The surface this binder covers, on a phage repressor protein from Halobacteria, is made of several helices, neighbouring loops and the target's N-terminal tail. It mixes hydrophobic side chains with charged and polar ones.

The target sequence is: MRPTPGWMTMTDLVILEFLNDYNLELAPKPLYRNLNRHGHDIGYSTVRGRLPELAEKGLLVKDSDGYYQLSDLGREYLTGDIDADELEDA

The binder is a nanobody (VHH) that starts as: EVQLVESGGGLVQPGGSLTLSCAASGSTSGISIMAWYRQAPGKKRELVAGILRSGITNYMDSVKGRFTISRDNAKNSVYLQMNSLRAEDTAVYYCAAYTFKPGLNLYWGQGTLVTVSS

Predicted structure:
Amino acid sequence: MRPTPGWMTMTDLVILEFLNDYNLELAPKPLYRNLNRHGHDIGYSTVRGRLPELAEKGLLVKDSDGYYQLSDLGREYLTGDIDADELEDA
Amino acid sequence: EVQLVESGGGLVQPGGSLTLSCAASGSTSGISIMAWYRQAPGKKRELVAGILRSGITNYMDSVKGRFTISRDNAKNSVYLQMNSLRAEDTAVYYCAAYTFKPGLNLYWGQGTLVTVSS
């Protein structure tokens, strides 16, 4: 078992896995819409609030136009190349 | 395209333990995340615990140290070991599976009732 850092939420994991699986860059609203196409109950404000936090932690990269994509660090975390302790220490 | 069947719910005294199980069938190769949610009467459904196929786990704060999520990828099954149960854990527990391929989908089981009462 590989626990998440104490600050990380399940919404964060859904966002990270989605961006990893599709290798996309998306603005907050299109990301929200795609996460919720089939009636998921993840609120827009929740998604929009988590994106800057994930970028601050280095797991996402935000460009100047407000698009987010998975960073190299984020990919390493999801594949198991780094552990939660490394994210909390960073 | 994915079917989820929960089992293991029931009546238990405070401090007791239960193990919930959920088996996935159908197009299971695309399942990325499996999770347990719960819904108490009059409340919103809330995430209890989730587990990625890589073994990454996440728990809501109130269950950390008491509940353990685990996953058997070969059996397409997810489990929730619930220890030190409290009255506040009373709810219908739902198994959920996220697929991101070929499309973004969230599948739900029918739910299993857990009642913690003396």

Every structure here is computed, and every change in binding is a prediction rather than a measurement. Each variant is made from the best design so far, the incumbent, and compared with it; its substitutions carry forward only if it comes out ahead. Residues are numbered sequentially along each chain, not by an antibody scheme.

What follows from Asn58Met/Leu106His, in the binder's CDR2 and CDR3 loops? The pair is predicted to be harmless but brings no gain, so the starting design stays. One position becomes more hydrophobic and the other more polar. Neither design can be placed reliably on the target, so contacts cannot explain the tie.

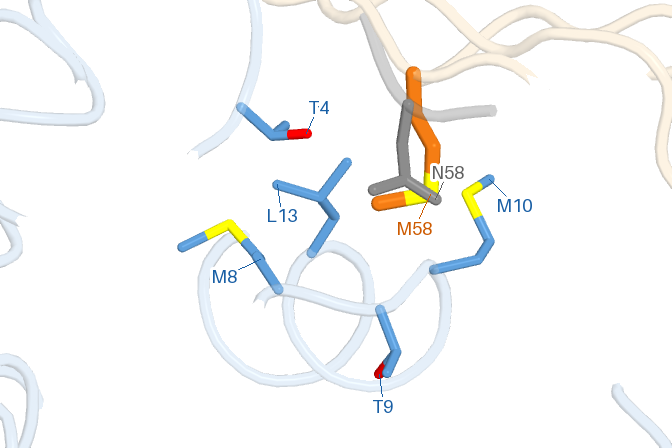
Asn58Met near target Thr4, Thr9 and Leu13, with the old side chain gray, the new one orange and target residues blue. Throughout, dashed lines are the polar contacts of just the one model drawn; the text follows the consensus of the predictions, so the two can differ.

How does Phe100Gly, in CDR3, fare? It comes out behind in the prediction. There is no dependable binding geometry before or after, but replacing a large ring with glycine plausibly removes useful surface and loosens the loop.

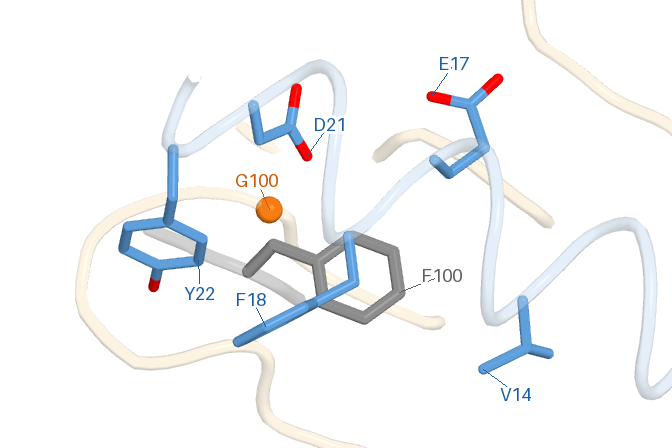
Phe100Gly beside target Val14, Glu17, Phe18, Asp21 and Tyr22.

Does Thr57Ala, in CDR2, make a difference? The prediction is about level, and the substitution is not kept. This variant does take up a definite position, with binder Ala57 against target Met1 and its backbone hydrogen-bonded to those of target Arg2 and Thr4. Such main-chain pairing needs no threonine hydroxyl.

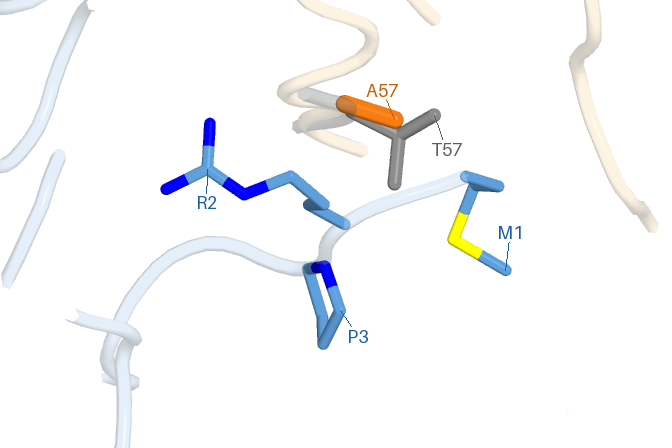
Thr57Ala beside target Met1, Arg2 and Pro3.

What about Leu104Val/Leu106Lys, both in CDR3? Together they are predicted to be harmful. One leucine is shortened and the other gives way to a charged residue, which may cost hydrophobic surface, but neither complex is modelled firmly enough to show it.

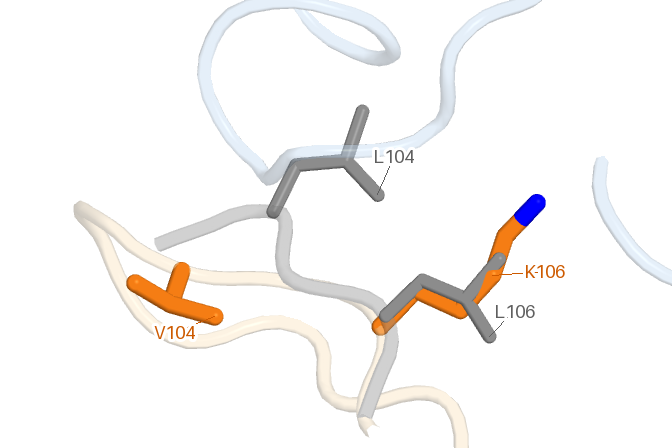
Leu104Val/Leu106Lys, with the old binder laid onto the new pose and no target residue close enough to draw.

Where does Asn58Leu, alone in CDR2, leave the design? It comes out ahead in the prediction and becomes the incumbent. The placement was uncertain with asparagine, whereas binder Leu58 now rests against target Thr4, Thr9 and Leu13. A branched hydrocarbon probably suits these threonine methyl groups and the target leucine better than an amide does. Hydrophobicity may not be the whole reason, since methionine brought no gain here, although it came with a second substitution.

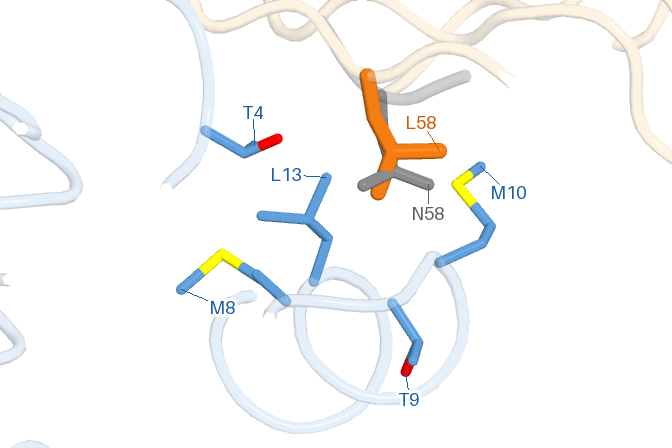
Asn58Leu among target Thr4, Thr9, Met10 and Leu13.

What does Asn105Arg do in CDR3? It leaves predicted binding about the same and is set aside. Either side chain lies against target His38, so the added length and charge find no new partner. Elsewhere, binder Gly103 loses its backbone hydrogen bond to target Tyr22, and binder Leu104 its packing with target His40, at no evident net cost.

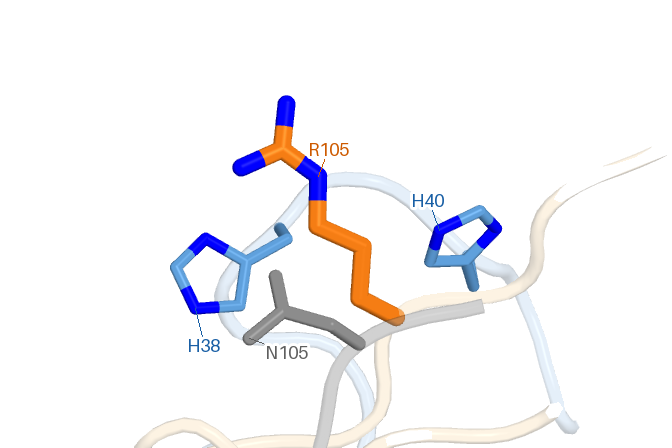
Asn105Arg near target His38 and His40.

How does Ile33Met/Phe100Met, spanning CDR1 and CDR3, compare? This variant falls behind in the prediction. In the incumbent, binder Ile33 touches target Met10, Leu13, Val14 and Glu17. Binder Phe100 lies along target Val14, Glu17, Phe18 and Asp21, with a backbone hydrogen bond to target Tyr22. The variant has no reliable placement. Flexible methionines may fit this helical face less well, though neither substitution can be singled out.

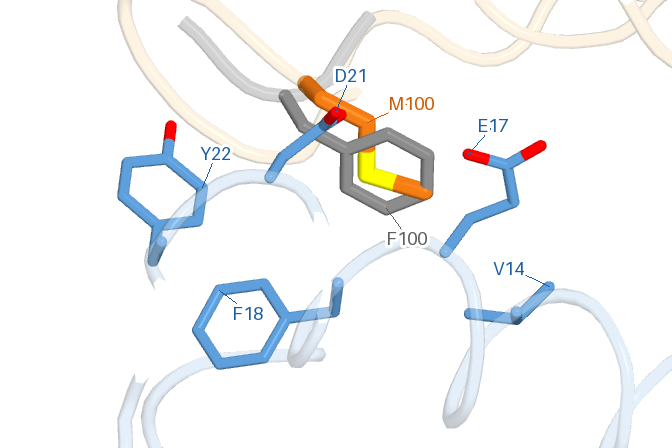
Phe100Met beside target Val14, Glu17, Phe18 and Asp21.

What is the effect of Ser54Glu/Ile56Phe in CDR2? The predicted effect is harmful. Binder Ser54 normally hydrogen-bonds to target Arg2 and the backbone of target Leu78, while binder Ile56 nestles against target Arg2, Tyr77 and Leu78. With both enlarged, the binding geometry becomes uncertain. Glutamate could in principle pair with the arginine, but this corner may lack room for one or both newcomers.

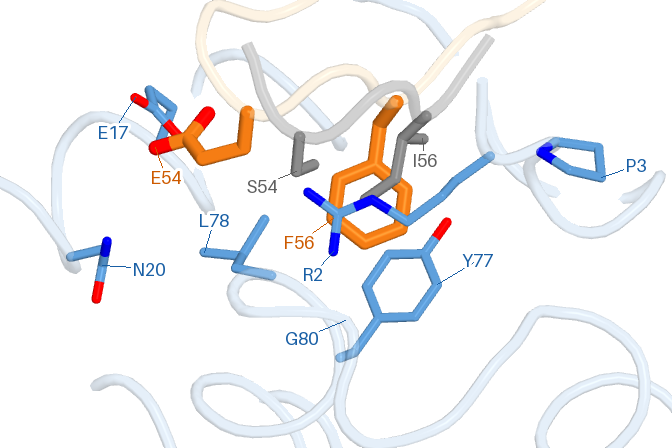
Ser54Glu/Ile56Phe near target Arg2, Glu17, Tyr77 and Leu78.

What happens with Ala35Lys, at the end of CDR1? It comes out far behind in the prediction. Binder Ala35 only grazes target Met10, and with lysine no convincing complex emerges. A long, charged side chain is probably hard to accommodate so close to a hydrophobic part of the target.

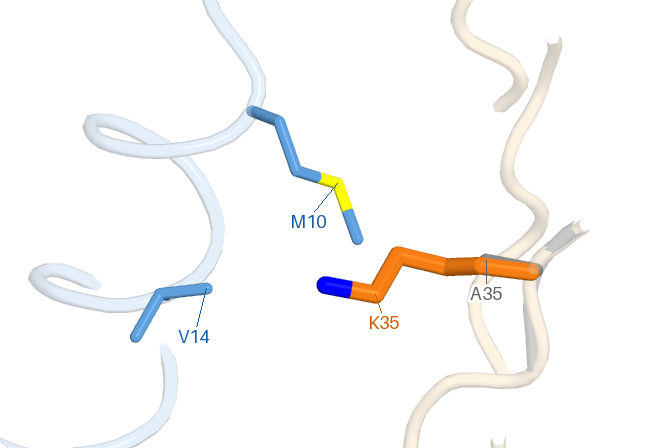
Ala35Lys near target Met10 and Val14, with the variant laid onto the earlier design's pose.

How does the design respond to Leu52Gly/Tyr98Phe, in CDR2 and CDR3? The combination is predicted to be harmful. Binder Leu52 covers target Leu13 and Glu17 in the incumbent, and binder Tyr98 meets target Val14. The variant gives up the leucine side chain and the tyrosine hydroxyl, and its position on the target is unresolved. Lost packing against the helix is a reasonable guess, but the hydroxyl may matter too.

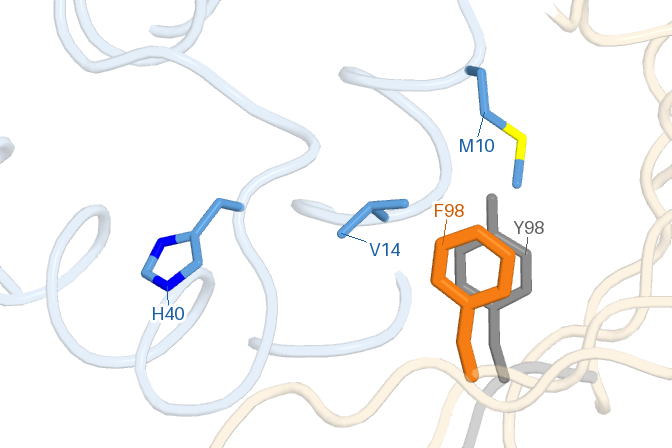
Tyr98Phe near target Met10, Val14 and His40.

And Gly55Ala/Phe100Arg, in the same two loops? The pair is predicted to be harmless, though with no advantage that would displace the incumbent. Binder Ala55 keeps the glycine's main-chain hydrogen bond with target Arg2. Binder Arg100 merely brushes target Glu17 and Asp21, giving up the ring's broad contact. Binder Ser32, Gly103 and Leu104 also lose interactions with target Glu17, Tyr22 and Leu35, respectively.

In exchange, binder Lys101 gains a backbone hydrogen bond to target Asp21 and packing with target Tyr22, and binder Ser54 adds a backbone hydrogen bond to target Arg2. These gains, along with a positive charge near acidic residues, may offset the losses.

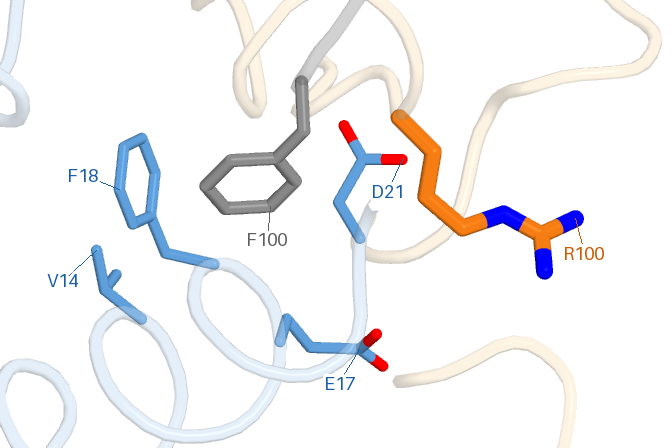
Phe100Arg beside target Val14, Glu17, Phe18 and Asp21.

Where does Ile56Leu/Phe100Tyr, again in CDR2 and CDR3, stand? The prediction puts it behind. The binder's isoleucine sat against target Arg2, Tyr77 and Leu78, and its phenylalanine along the helix bearing target Val14 and Phe18. The replacements cannot be located with confidence. Moving a branch and adding a hydroxyl look conservative, yet either could disturb a close fit.

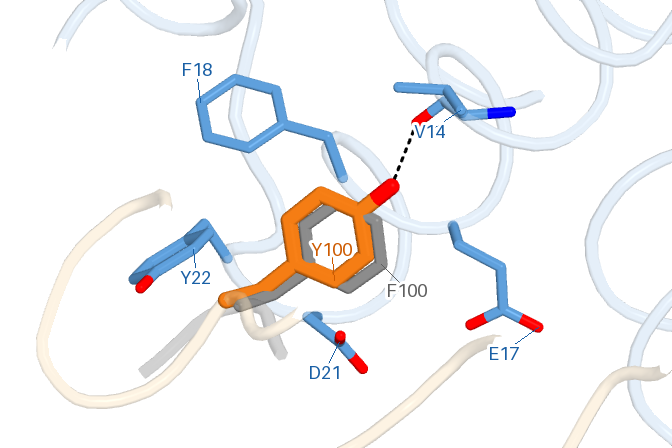
Phe100Tyr beside target Val14, Glu17, Phe18, Asp21 and Tyr22.

What comes of Ile56Val/Leu58Asn in CDR2? It is predicted to be very harmful. Valine trims the side chain facing target Arg2, Tyr77 and Leu78, while asparagine returns an amide to the spot where leucine met target Thr4, Thr9 and Leu13. The complex is again poorly defined. The earlier gain from Asn58Leu alone suggests that its reversal explains part of the loss, and valine may add to it.

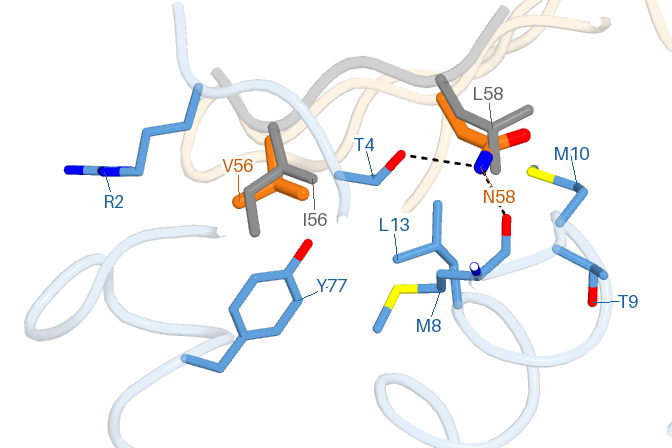
Ile56Val/Leu58Asn near target Arg2, Thr4, Thr9, Leu13 and Tyr77.

How does Ile56Pro do by itself in CDR2? It ends up behind in the prediction. The isoleucine's contacts with target Arg2, Tyr77 and Leu78 give way to an uncertain arrangement. Proline has less reach and constrains the backbone, which may matter because binder residues 55 and 57 both pair with the main chain of the target's tail.

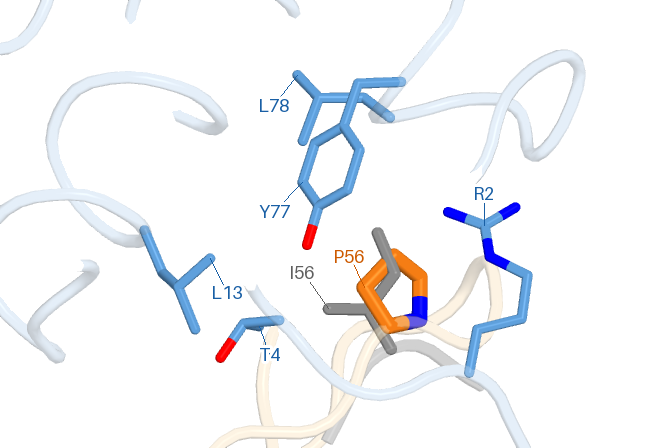
Ile56Pro among target Arg2, Thr4, Leu13, Tyr77 and Leu78.

What does Thr57Phe/Leu58Ile do in CDR2? The pair is predicted to be helpful, and this variant takes over as incumbent. Where threonine packed only against target Met1, binder Phe57 spreads across target Met1, Arg2 and Pro3, keeping the backbone hydrogen bonds to target Arg2 and Thr4. Binder Ile58 still touches target Thr9 and Leu13 but trades target Thr4 for Met10. Wider coverage of the tail and a more hydrophobic neighbour could each contribute, and their shares cannot be separated.

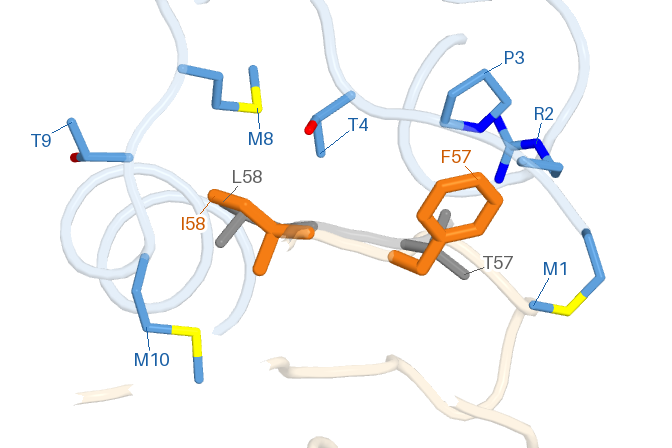
Thr57Phe/Leu58Ile near target Met1, Arg2, Pro3, Thr9 and Met10.

What follows from Pro102Asp/Gly103Leu in CDR3? The variant comes out ahead in the prediction, and both substitutions carry forward. Binder Asp102 keeps the proline's backbone hydrogen bond to target His38 and adds a side-chain bond to the same histidine. Binder Leu103 retains the glycine's backbone bond to target Tyr22 while reaching target Phe18 and Arg37. Binder Leu106 loses contact with target His40, but the new polar and nonpolar contacts together seem to outweigh that.

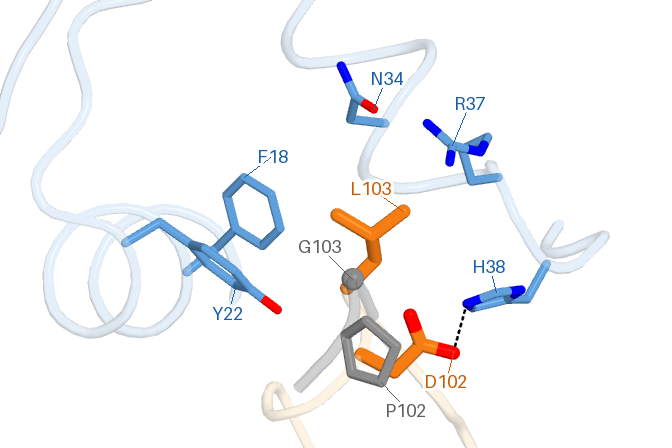
Pro102Asp/Gly103Leu near target Phe18, Tyr22, Arg37 and His38.

Does Phe57Tyr, in CDR2, change matters? It draws level in the prediction, so phenylalanine stays. Both rings cover target Met1, Arg2 and Pro3 with the same backbone hydrogen bonds, and the added hydroxyl appears to find no partner.

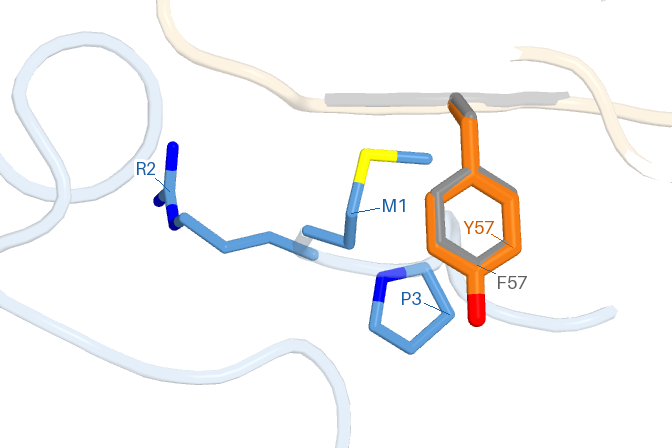
Phe57Tyr beside target Met1, Arg2 and Pro3.

How does Ile56Leu/Leu103Gly, in CDR2 and CDR3, compare? The prediction places it far behind. Binder Leu56 keeps target Arg2 and Tyr77 but exchanges target Leu78 for Thr4. Binder Gly103 only skims target Phe18, Tyr22 and nearby residues, without the leucine's packing or backbone hydrogen bond. A new backbone bond from binder Asp102 to target Tyr22 and renewed contact between binder Leu106 and target His40 do not compensate. Removing Leu103 probably matters, but Ile56Leu also appeared in an earlier losing pair and may share the blame.

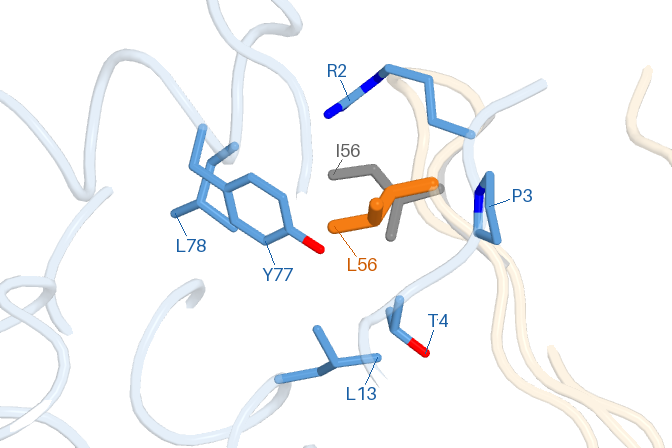
Ile56Leu among target Arg2, Thr4, Tyr77 and Leu78.

What happens with Ala35Met/Tyr98Arg, in CDR1 and CDR3? Together they are predicted to be very harmful. Binder Ala35 lightly touches target Met10 in the incumbent and binder Tyr98 leans on target Val14, whereas the variant has no trustworthy placement. Both lysine and methionine at binder position 35 accompany large losses, which suggests limited space, although an arginine beside this hydrophobic patch could also be responsible.

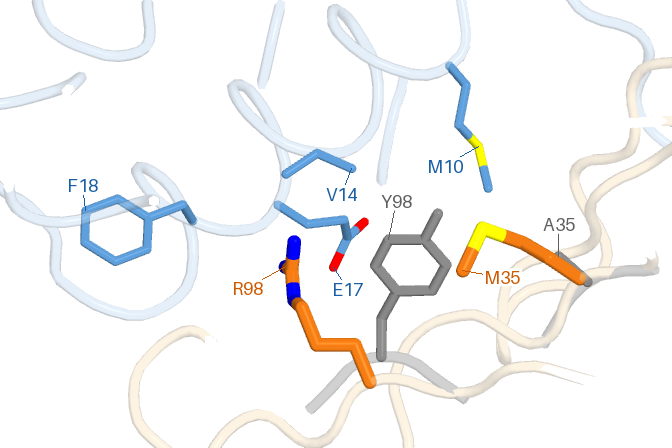
Ala35Met/Tyr98Arg near target Met10, Val14, Glu17 and Phe18, with the variant laid onto the earlier design's pose.

The best design overall carries Thr57Phe/Asn58Ile/Pro102Asp/Gly103Leu, with position 58 reached by way of leucine. It comes out far ahead of the start in the prediction, and its interface is modelled with moderate confidence.

Its sequence is: EVQLVESGGGLVQPGGSLTLSCAASGSTSGISIMAWYRQAPGKKRELVAGILRSGIFIYMDSVKGRFTISRDNAKNSVYLQMNSLRAEDTAVYYCAAYTFKDLLNLYWGQGTLVTVSS

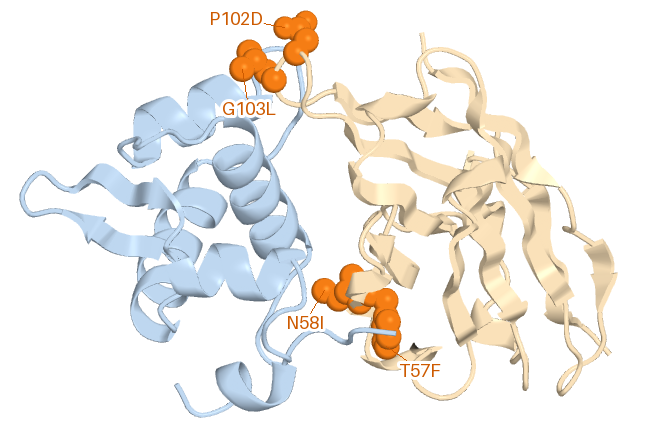
The whole final complex, with the target pale blue, the binder pale orange and side chains that differ from the start as orange spheres.

Against this target, the predictions favor a CDR2 whose backbone, at positions 55 and 57, pairs with the target's N-terminal tail. An aromatic ring at binder position 57, either phenylalanine or tyrosine, covers target Met1 to Pro3. A branched hydrophobic residue at binder position 58 meets target Thr9 and Leu13, and leucine there is the only gain traced to a single substitution. Binder Ile56 is best retained against target Tyr77 and Leu78, since every variant replacing it falls behind.

Along the target helix from Met10 to Tyr22, the favored design keeps hydrophobic contact through binder Ile33, framework Leu47, Leu52, Tyr98 and Phe100, with binder Ser32 hydrogen-bonded to target Glu17. Arginine at binder position 100 is tolerated alongside Gly55Ala. Further along CDR3, the predictions favor the combination of a hydrogen-bonding aspartate at 102 for target His38 and a leucine at 103 for target Phe18 and Arg37.

The clearest things to avoid in the binder are lysine at 35, proline at 56, asparagine at 58 and glycine at 100. Paired substitutions also caution, less directly, against other bulky residues at 35, a charge at 98, and glycine in place of the leucines at 52 and 103.